Engineer: The target is a cyclic nucleotide-binding domain-containing protein from Pseudomonadota: MSAFGALPDTFIEKVLQFGELVHLEKGELLFRKGERPESFFIVLSGDITIYDDTDAGRHNIRTTDIGESLGFPAMIALRPRMFSSVANCDCLVLRITSQHFAELYEWNLPQFAIFYMNLSRDMSRFLRNCAGVSDENDAVSD

The starting nanobody, numbered sequentially like the target, is: EVQLVESGGGLVQAGGSLRLSCVASGIILSPLLAAWYRQPPGNERDWVATISGGTTQYADSVKGRFTVSRDNAKNTLYLQMNSLEPEDTATYYCWDFKRNIWGQGTLVTVSS

In silico complex, binder last:
Amino acid sequence: MSAFGALPDTFIEKVLQFGELVHLEKGELLFRKGERPESFFIVLSGDITIYDDTDAGRHNIRTTDIGESLGFPAMIALRPRMFSSVANCDCLVLRITSQHFAELYEWNLPQFAIFYMNLSRDMSRFLRNCAGVSDENDAVSD
Amino acid sequence: EVQLVESGGGLVQAGGSLRLSCVASGIILSPLLAAWYRQPPGNERDWVATISGGTTQYADSVKGRFTVSRDNAKNTLYLQMNSLEPEDTATYYCWDFKRNIWGQGTLVTVSS
Repeated sequence: MSAFGALPDTFIEKVLQFGELVHLEKGELLFRKGERPESFFIVLSGDITIYDDTDAGRHNIRTTDIGESLGFPAMIALRPRMFSSVANCDCLVLRITSQHFAELYEWNLPQFAIFYMNLSRDMSRFLRNCAGVSDENDAVSD
Repeated sequence: EVQLVESGGGLVQAGGSLRLSCVASGIILSPLLAAWYRQPPGNERDWVATISGGTTQYADSVKGRFTVSRDNAKNTLYLQMNSLEPEDTATYYCWDFKRNIWGQGTLVTVSS
């Protein structure tokens, strides 16, 4: 579970209690390009594709799976959504607002730091997908 | 060995009721998040109901007819299904979030 890695059940339970469970049907959008980013999401079941609609057509950037987060970069940067996202199947996601995120910080800072590192790793993987960086560079190092 | 085993499925007339059970063995069923899903014949798996820390949520198609509950002492998740309709015909699966494991399923057939 990417976003919940190395976290105890008590912290995960708190996140589930603070957040809002959102159910999506296949083809339903979770967020749209240009929207105000008041929240981010963690996939609990199913998978969601982040994409951009350009004049040249739809470009799929990344498909997020169980335990992965999405929408975090826009929320933390306080910038409008750069991309849209769509459910590929029946999905369950957890919606975490910036206020919920701040409350987790206040509640348990050491575990919040682990959570934040997990979300940052998801963001790093997303950045690599946007840049088209292949894993073969990782294979030739050390 | 760790598994979830569903039971309680069968053939029922439209308007009838069934109670499904999901018993966990080899683990304690997670109190965090558990759910019921169903797969109609020839179709993709659909979400039915979720229970998280005592809070429940339901798909619109079953809201008011189905009730999910959990008995931690018996390590069992339940789905009470009332006012069944032919569209409820599916294999029903229970799911545990923490282990990301599924049961083998129990078939429910609702005849008109």

All structures and outcomes here are computed, not measured.

Would S52D with N100Y make the binder better? In CDR2, S52 grazes target L16 and L21; in CDR3, N100 grazes target M1 and I66.

Analyst: Probably not; it looks worse, with no reliable binding pose. Either the charge near leucines or the bulky ring may fit poorly.

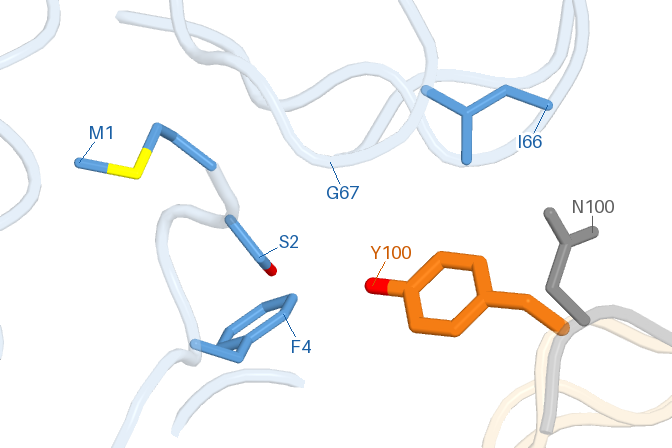
N100Y near target M1, F4 and I66, with the old side chain gray, the new orange and target residues blue. The close-ups each come from a single predicted structure, whose polar contacts are dashed; the text follows the consensus of the predictions, so the two can differ.

Engineer: Binder T50 in CDR2 skims target L21, H23 and L92. True or false: with T50S and N100F, the binder no longer binds as well as the start.

Analyst: True, it is predicted to bind less well, and its placement is uncertain. Position 100 may dislike aromatic rings, though neither variant isolates that.

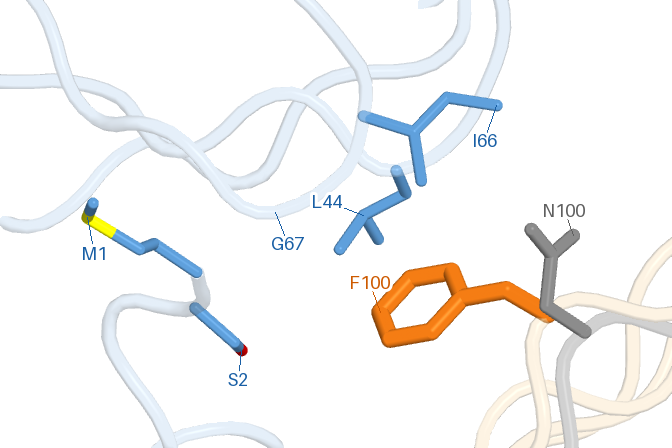
N100F near target M1, L44 and I66.

Engineer: In CDR1, L33 rests against target L44 and L92. What happens to binding with L33V and S52V?

Analyst: Predicted binding gets weaker, with no dependable pose. The shorter valine at 33 may not reach those leucines.

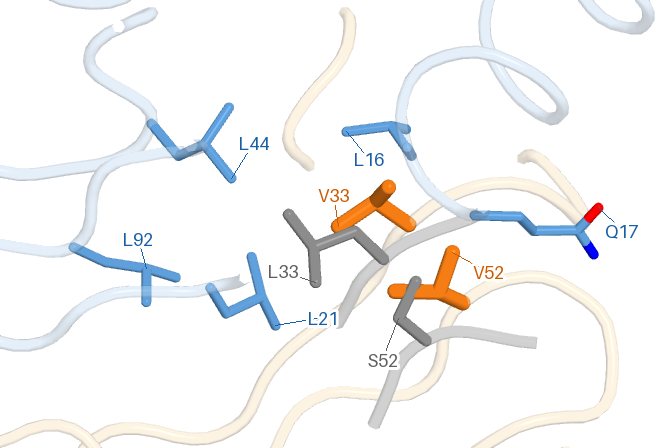
L33V and S52V near target L16, L21, L44 and L92.

Engineer: Would L32E with F97W help? CDR1's L32 lies against target helix residues D9, I12, E13 and L16; CDR3's F97 covers target M1, F4 and L44.

Analyst: Probably not; it looks worse and lacks a convincing pose. The target's acids could repel glutamate, or tryptophan could be too large.

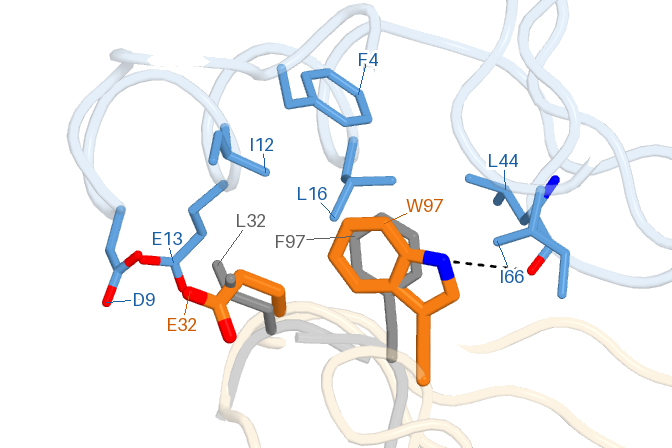
L32E and F97W near target F4, D9, E13 and L44.

Engineer: CDR2's Q57 touches target L21 and hydrogen-bonds to target H23. True or false: Q57N weakens binding.

Analyst: False; it is predicted to bind better and becomes the current lead. N57 keeps the L21 contact without the hydrogen bond, while framework W47 gains contact with target L92. The shorter amide may let the surfaces settle closer.

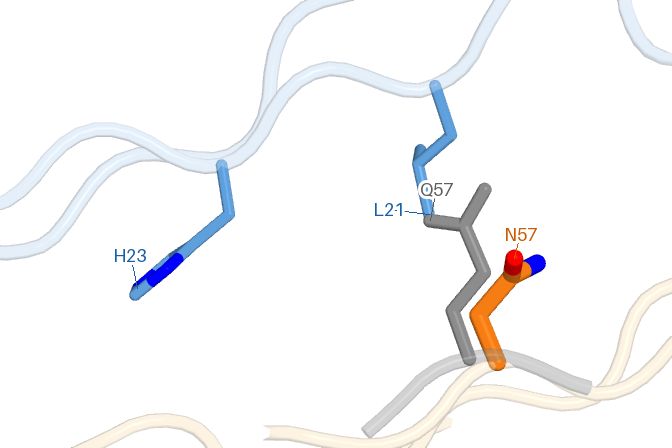
Q57N near target L21 and H23.

Engineer: What happens with S52G and N57G, replacing side chains that graze target L16 and rest on target L21, respectively?

Analyst: Modelled binding gets weaker. Neither glycine keeps a consistent contact, so lost packing or a floppier CDR2 may be responsible.

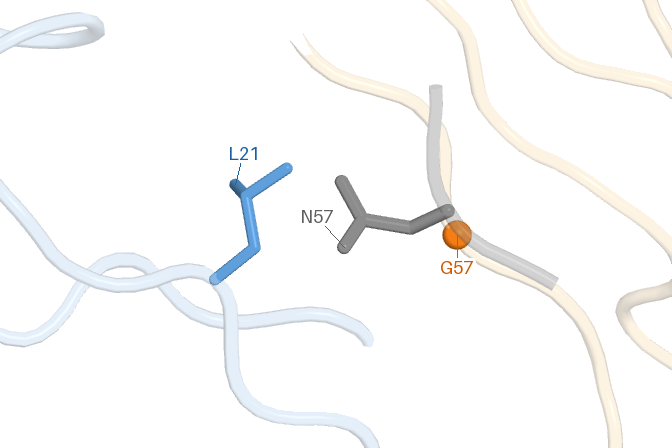
N57G near target L21.

Engineer: Would N57D with F97L improve the current lead? N57 meets target L21, and F97 now also reaches target I66.

Analyst: Probably not; it looks far worse, with no trustworthy pose. Aspartate may be costly to bury against leucine, and L97 may underfill the ring's space.

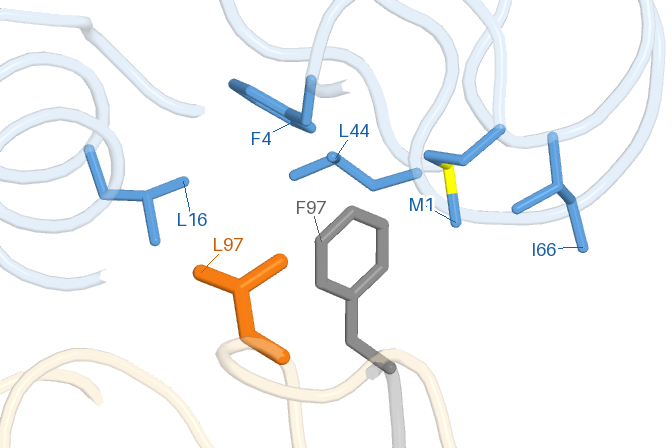
F97L near target M1, F4, L44 and I66.

Engineer: Neither P31 in CDR1 nor G54 in CDR2 consistently touches the target. True or false: P31I with G54S weakens binding.

Analyst: False; predicted binding improves, and both edits carry forward. I31 packs against target E13, S54 makes no lasting contact, and framework E44 loses its salt bridge to target K26. New packing or release from proline's backbone constraint may help, but neither edit is tested alone.

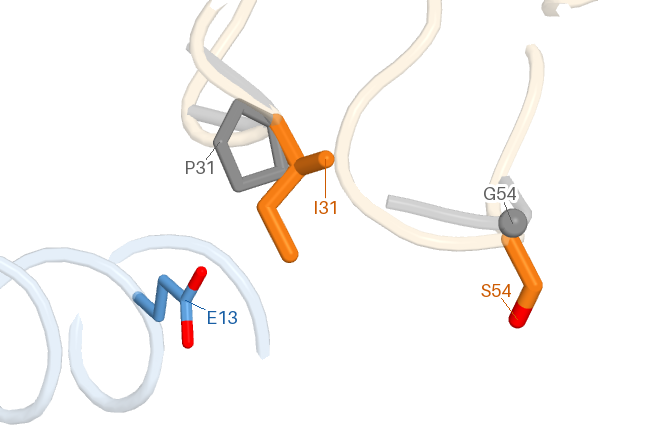
P31I and G54S, shown with target E13.

Engineer: What happens with I28T and I31N in CDR1? I28 has no stable contact, while I31 touches target E13.

Analyst: Predicted binding improves, making this the current lead. N31 still meets E13, T28 stays free, and binder L32 loses its packing against target L16. The contacts don't explain the gain; polar residues may simply suit this loop.

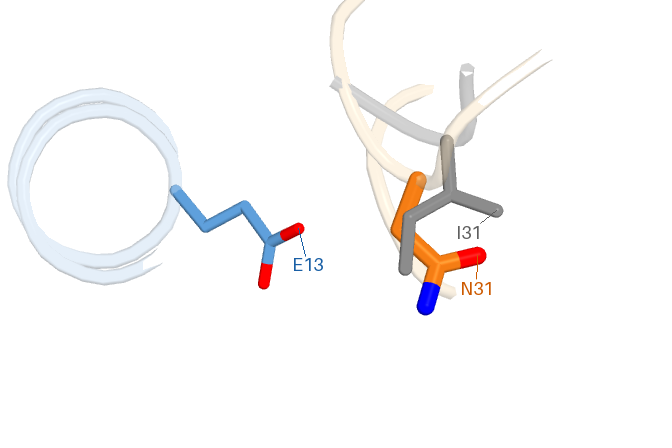
I31N near target E13.

Engineer: Would L32W with N57D make it better? L32 now sits against target D9, I12 and E13, and N57 against target L21.

Analyst: Probably not; it looks much worse, and no clear pose emerges. Tryptophan may crowd the helix, or the charge at 57 may be unwelcome.

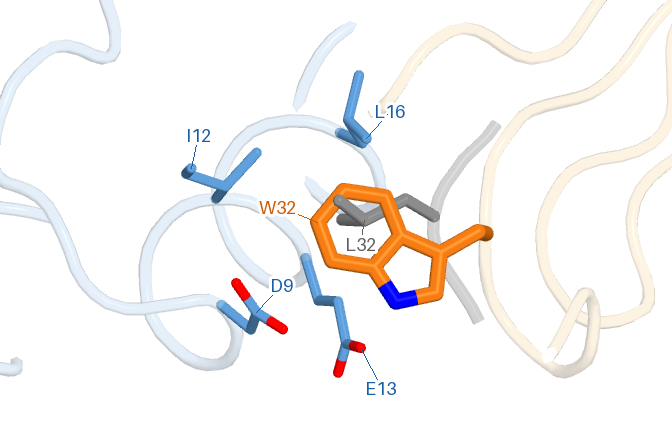
L32W near target D9, I12, E13 and L16.

Engineer: Binder F97 contacts target M1, F4, L44 and I66. True or false: with F97T, binding falls below the current lead's.

Analyst: True, it is predicted to bind far less well, with no reliable placement. Small, polar threonine probably cannot cover that hydrophobic patch.

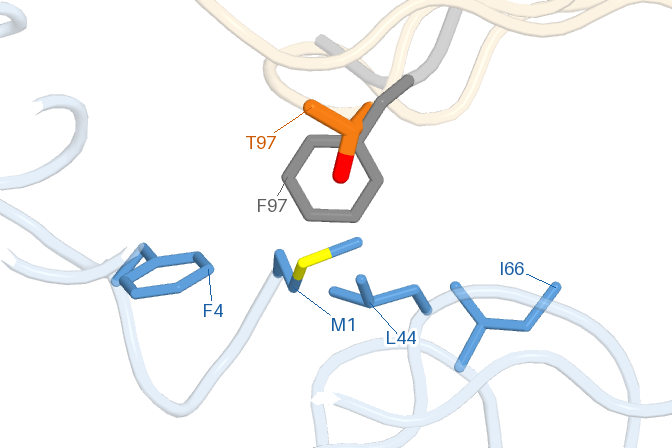
F97T near target M1, F4, L44 and I66.

Engineer: What happens with L32F and L33R? L32 lies on the target helix, and L33 on target L44.

Analyst: Computed binding gets much weaker, and the pose is unresolved. Arginine may bury a charge among leucines, while phenylalanine may be too broad.

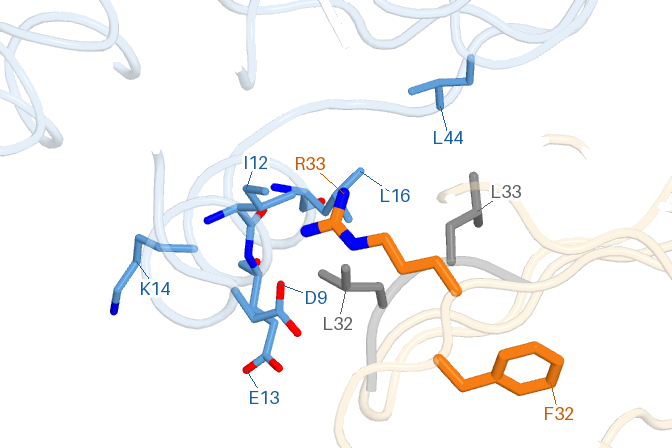
L32F and L33R laid onto the earlier design's pose, near target I12, E13, L16 and L44.

Engineer: Would L32H alone help, replacing the leucine against target D9, I12 and E13?

Analyst: Probably not; it looks far worse. H32 only brushes target D9 and E13, although binder L33 picks up target L16. Losing hydrophobic contact with the helix plausibly contributes.

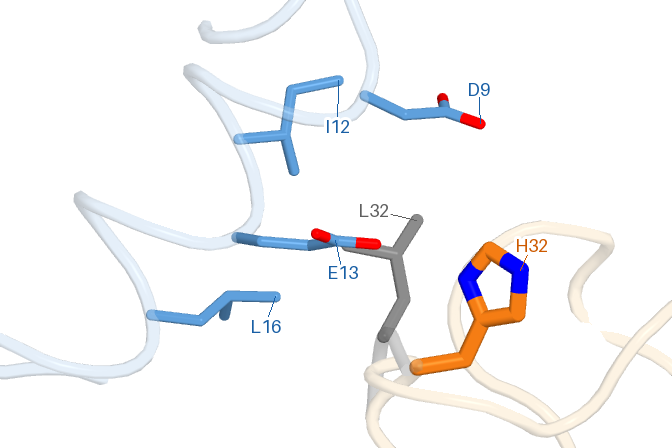
L32H near target D9, I12, E13 and L16.

Engineer: Binder S52 only skims target L16. True or false: S52Q weakens binding.

Analyst: True, in the prediction. Q52 packs against L16 and hydrogen-bonds to its backbone, and binder E44 regains its salt bridge. However, binder L32 loses target D9 and binder W47 loses target L21, suggesting that the longer side chain shifts the fit.

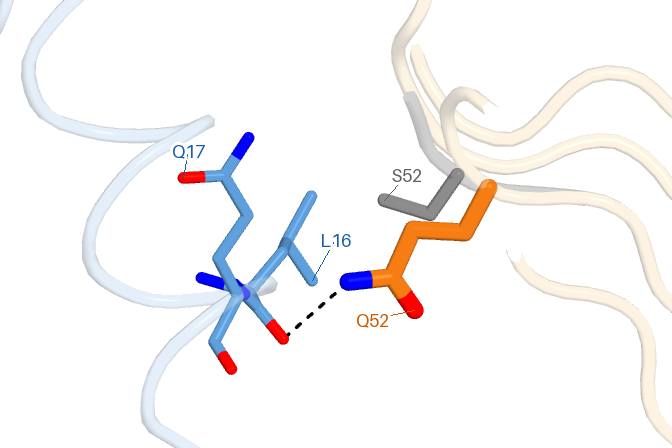
S52Q near target L16 and Q17.

Engineer: What happens with L33I and F97L? Both existing residues touch target L44, with F97 also covering target M1, F4 and I66.

Analyst: Predicted binding gets far weaker, leaving no credible pose. Both edits stay hydrophobic, so shape probably matters at one or both positions.

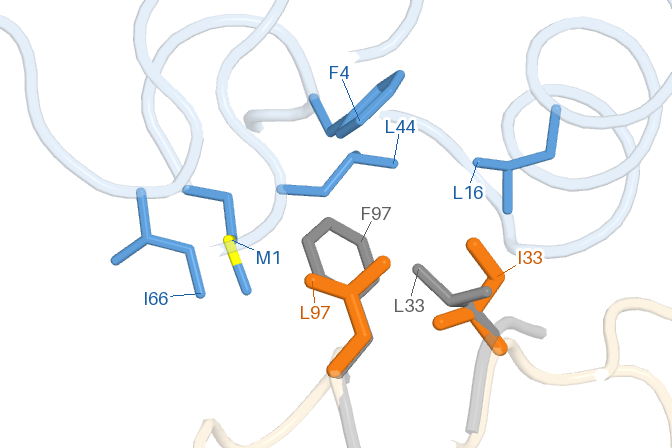
L33I and F97L laid onto the earlier design's pose, near target F4, L16, L44 and I66.

Engineer: Would L32M with T50Y be better? L32 contacts the target helix, and T50 now rests on target L21.

Analyst: Probably not; it looks far worse. M32 keeps the helix contacts and adds target L16, while binder Y50 and L33 meet target L92. But binder W47 loses target L21 and L92, and N57 also loses L21. Tyrosine may displace its neighbours, though methionine could share the blame.

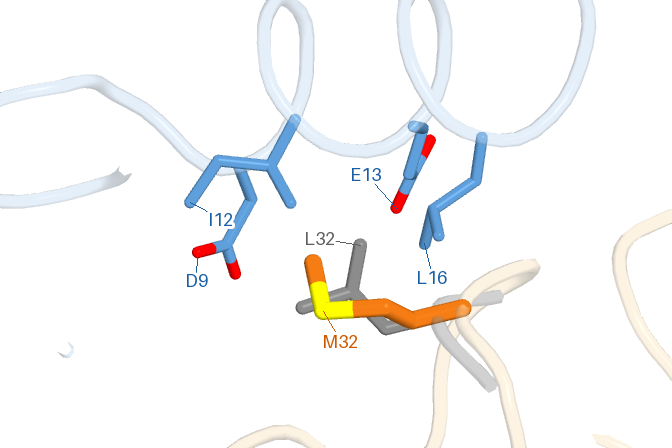
L32M near target D9, I12, E13 and L16.

Engineer: True or false: L32H with T50S, at those same helix and L21 contacts, weakens binding.

Analyst: True, it is expected to bind much less well. H32 touches target D9 and I12 and hydrogen-bonds to D9's backbone, while S50 hardly reaches target L21. Even with that bond, histidine seems a poor substitute for leucine.

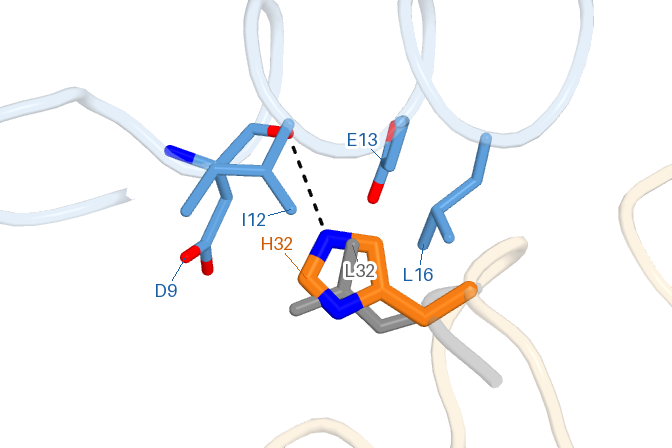
L32H beside target D9, I12, E13 and L16.

Engineer: What happens with L33Y and N57S, where L33 meets target L44 and N57 meets target L21?

Analyst: Modelled binding gets much weaker, with no settled pose. Tyrosine may be too bulky, or serine too short.

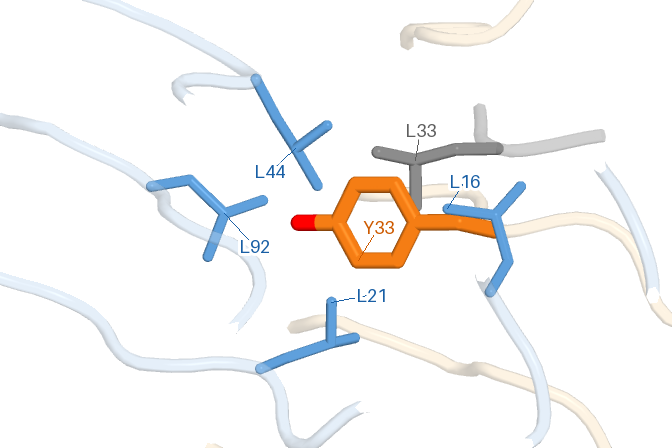
L33Y near target L16, L21, L44 and L92.

Engineer: Which design comes out best?

Analyst: The one carrying I28T, P31N, G54S and Q57N. It is predicted to bind far better than the start, with moderate confidence in its interface: EVQLVESGGGLVQAGGSLRLSCVASGITLSNLLAAWYRQPPGNERDWVATISGSTTNYADSVKGRFTVSRDNAKNTLYLQMNSLEPEDTATYYCWDFKRNIWGQGTLVTVSS

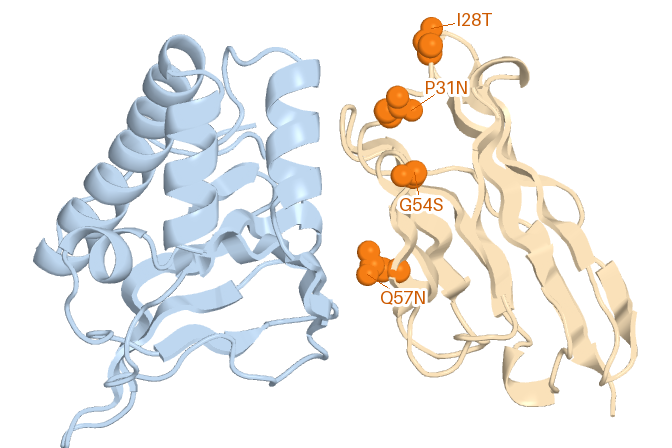
The final complex, with the target pale blue, the binder pale orange and changed side chains as orange spheres.

Engineer: What does this target want from a binder?

Analyst: The predictions favor closely fitting hydrophobic side chains: L32 on the target helix, L33 on target L44, and F97 over target M1, F4, L44 and I66. Single edits support L32 and F97; the case for L33 rests on paired edits.

Around them, binder W47 and W95 cover the target's strands, Y37 hydrogen-bonds to target S45, and K98 forms a salt bridge with target D9, though none of these is varied. Compact polar residues appear to suit the rest: T50 and N57 against target L21, and N31 against target E13.

The predictions favor keeping serine at 52 and avoiding histidine at 32 or threonine at 97. More tentatively, they discourage charge or extra bulk at 32 and 33, aspartate at 57, and aromatic rings at 50 or 100. An added hydrogen bond does not appear to make up for disturbed packing.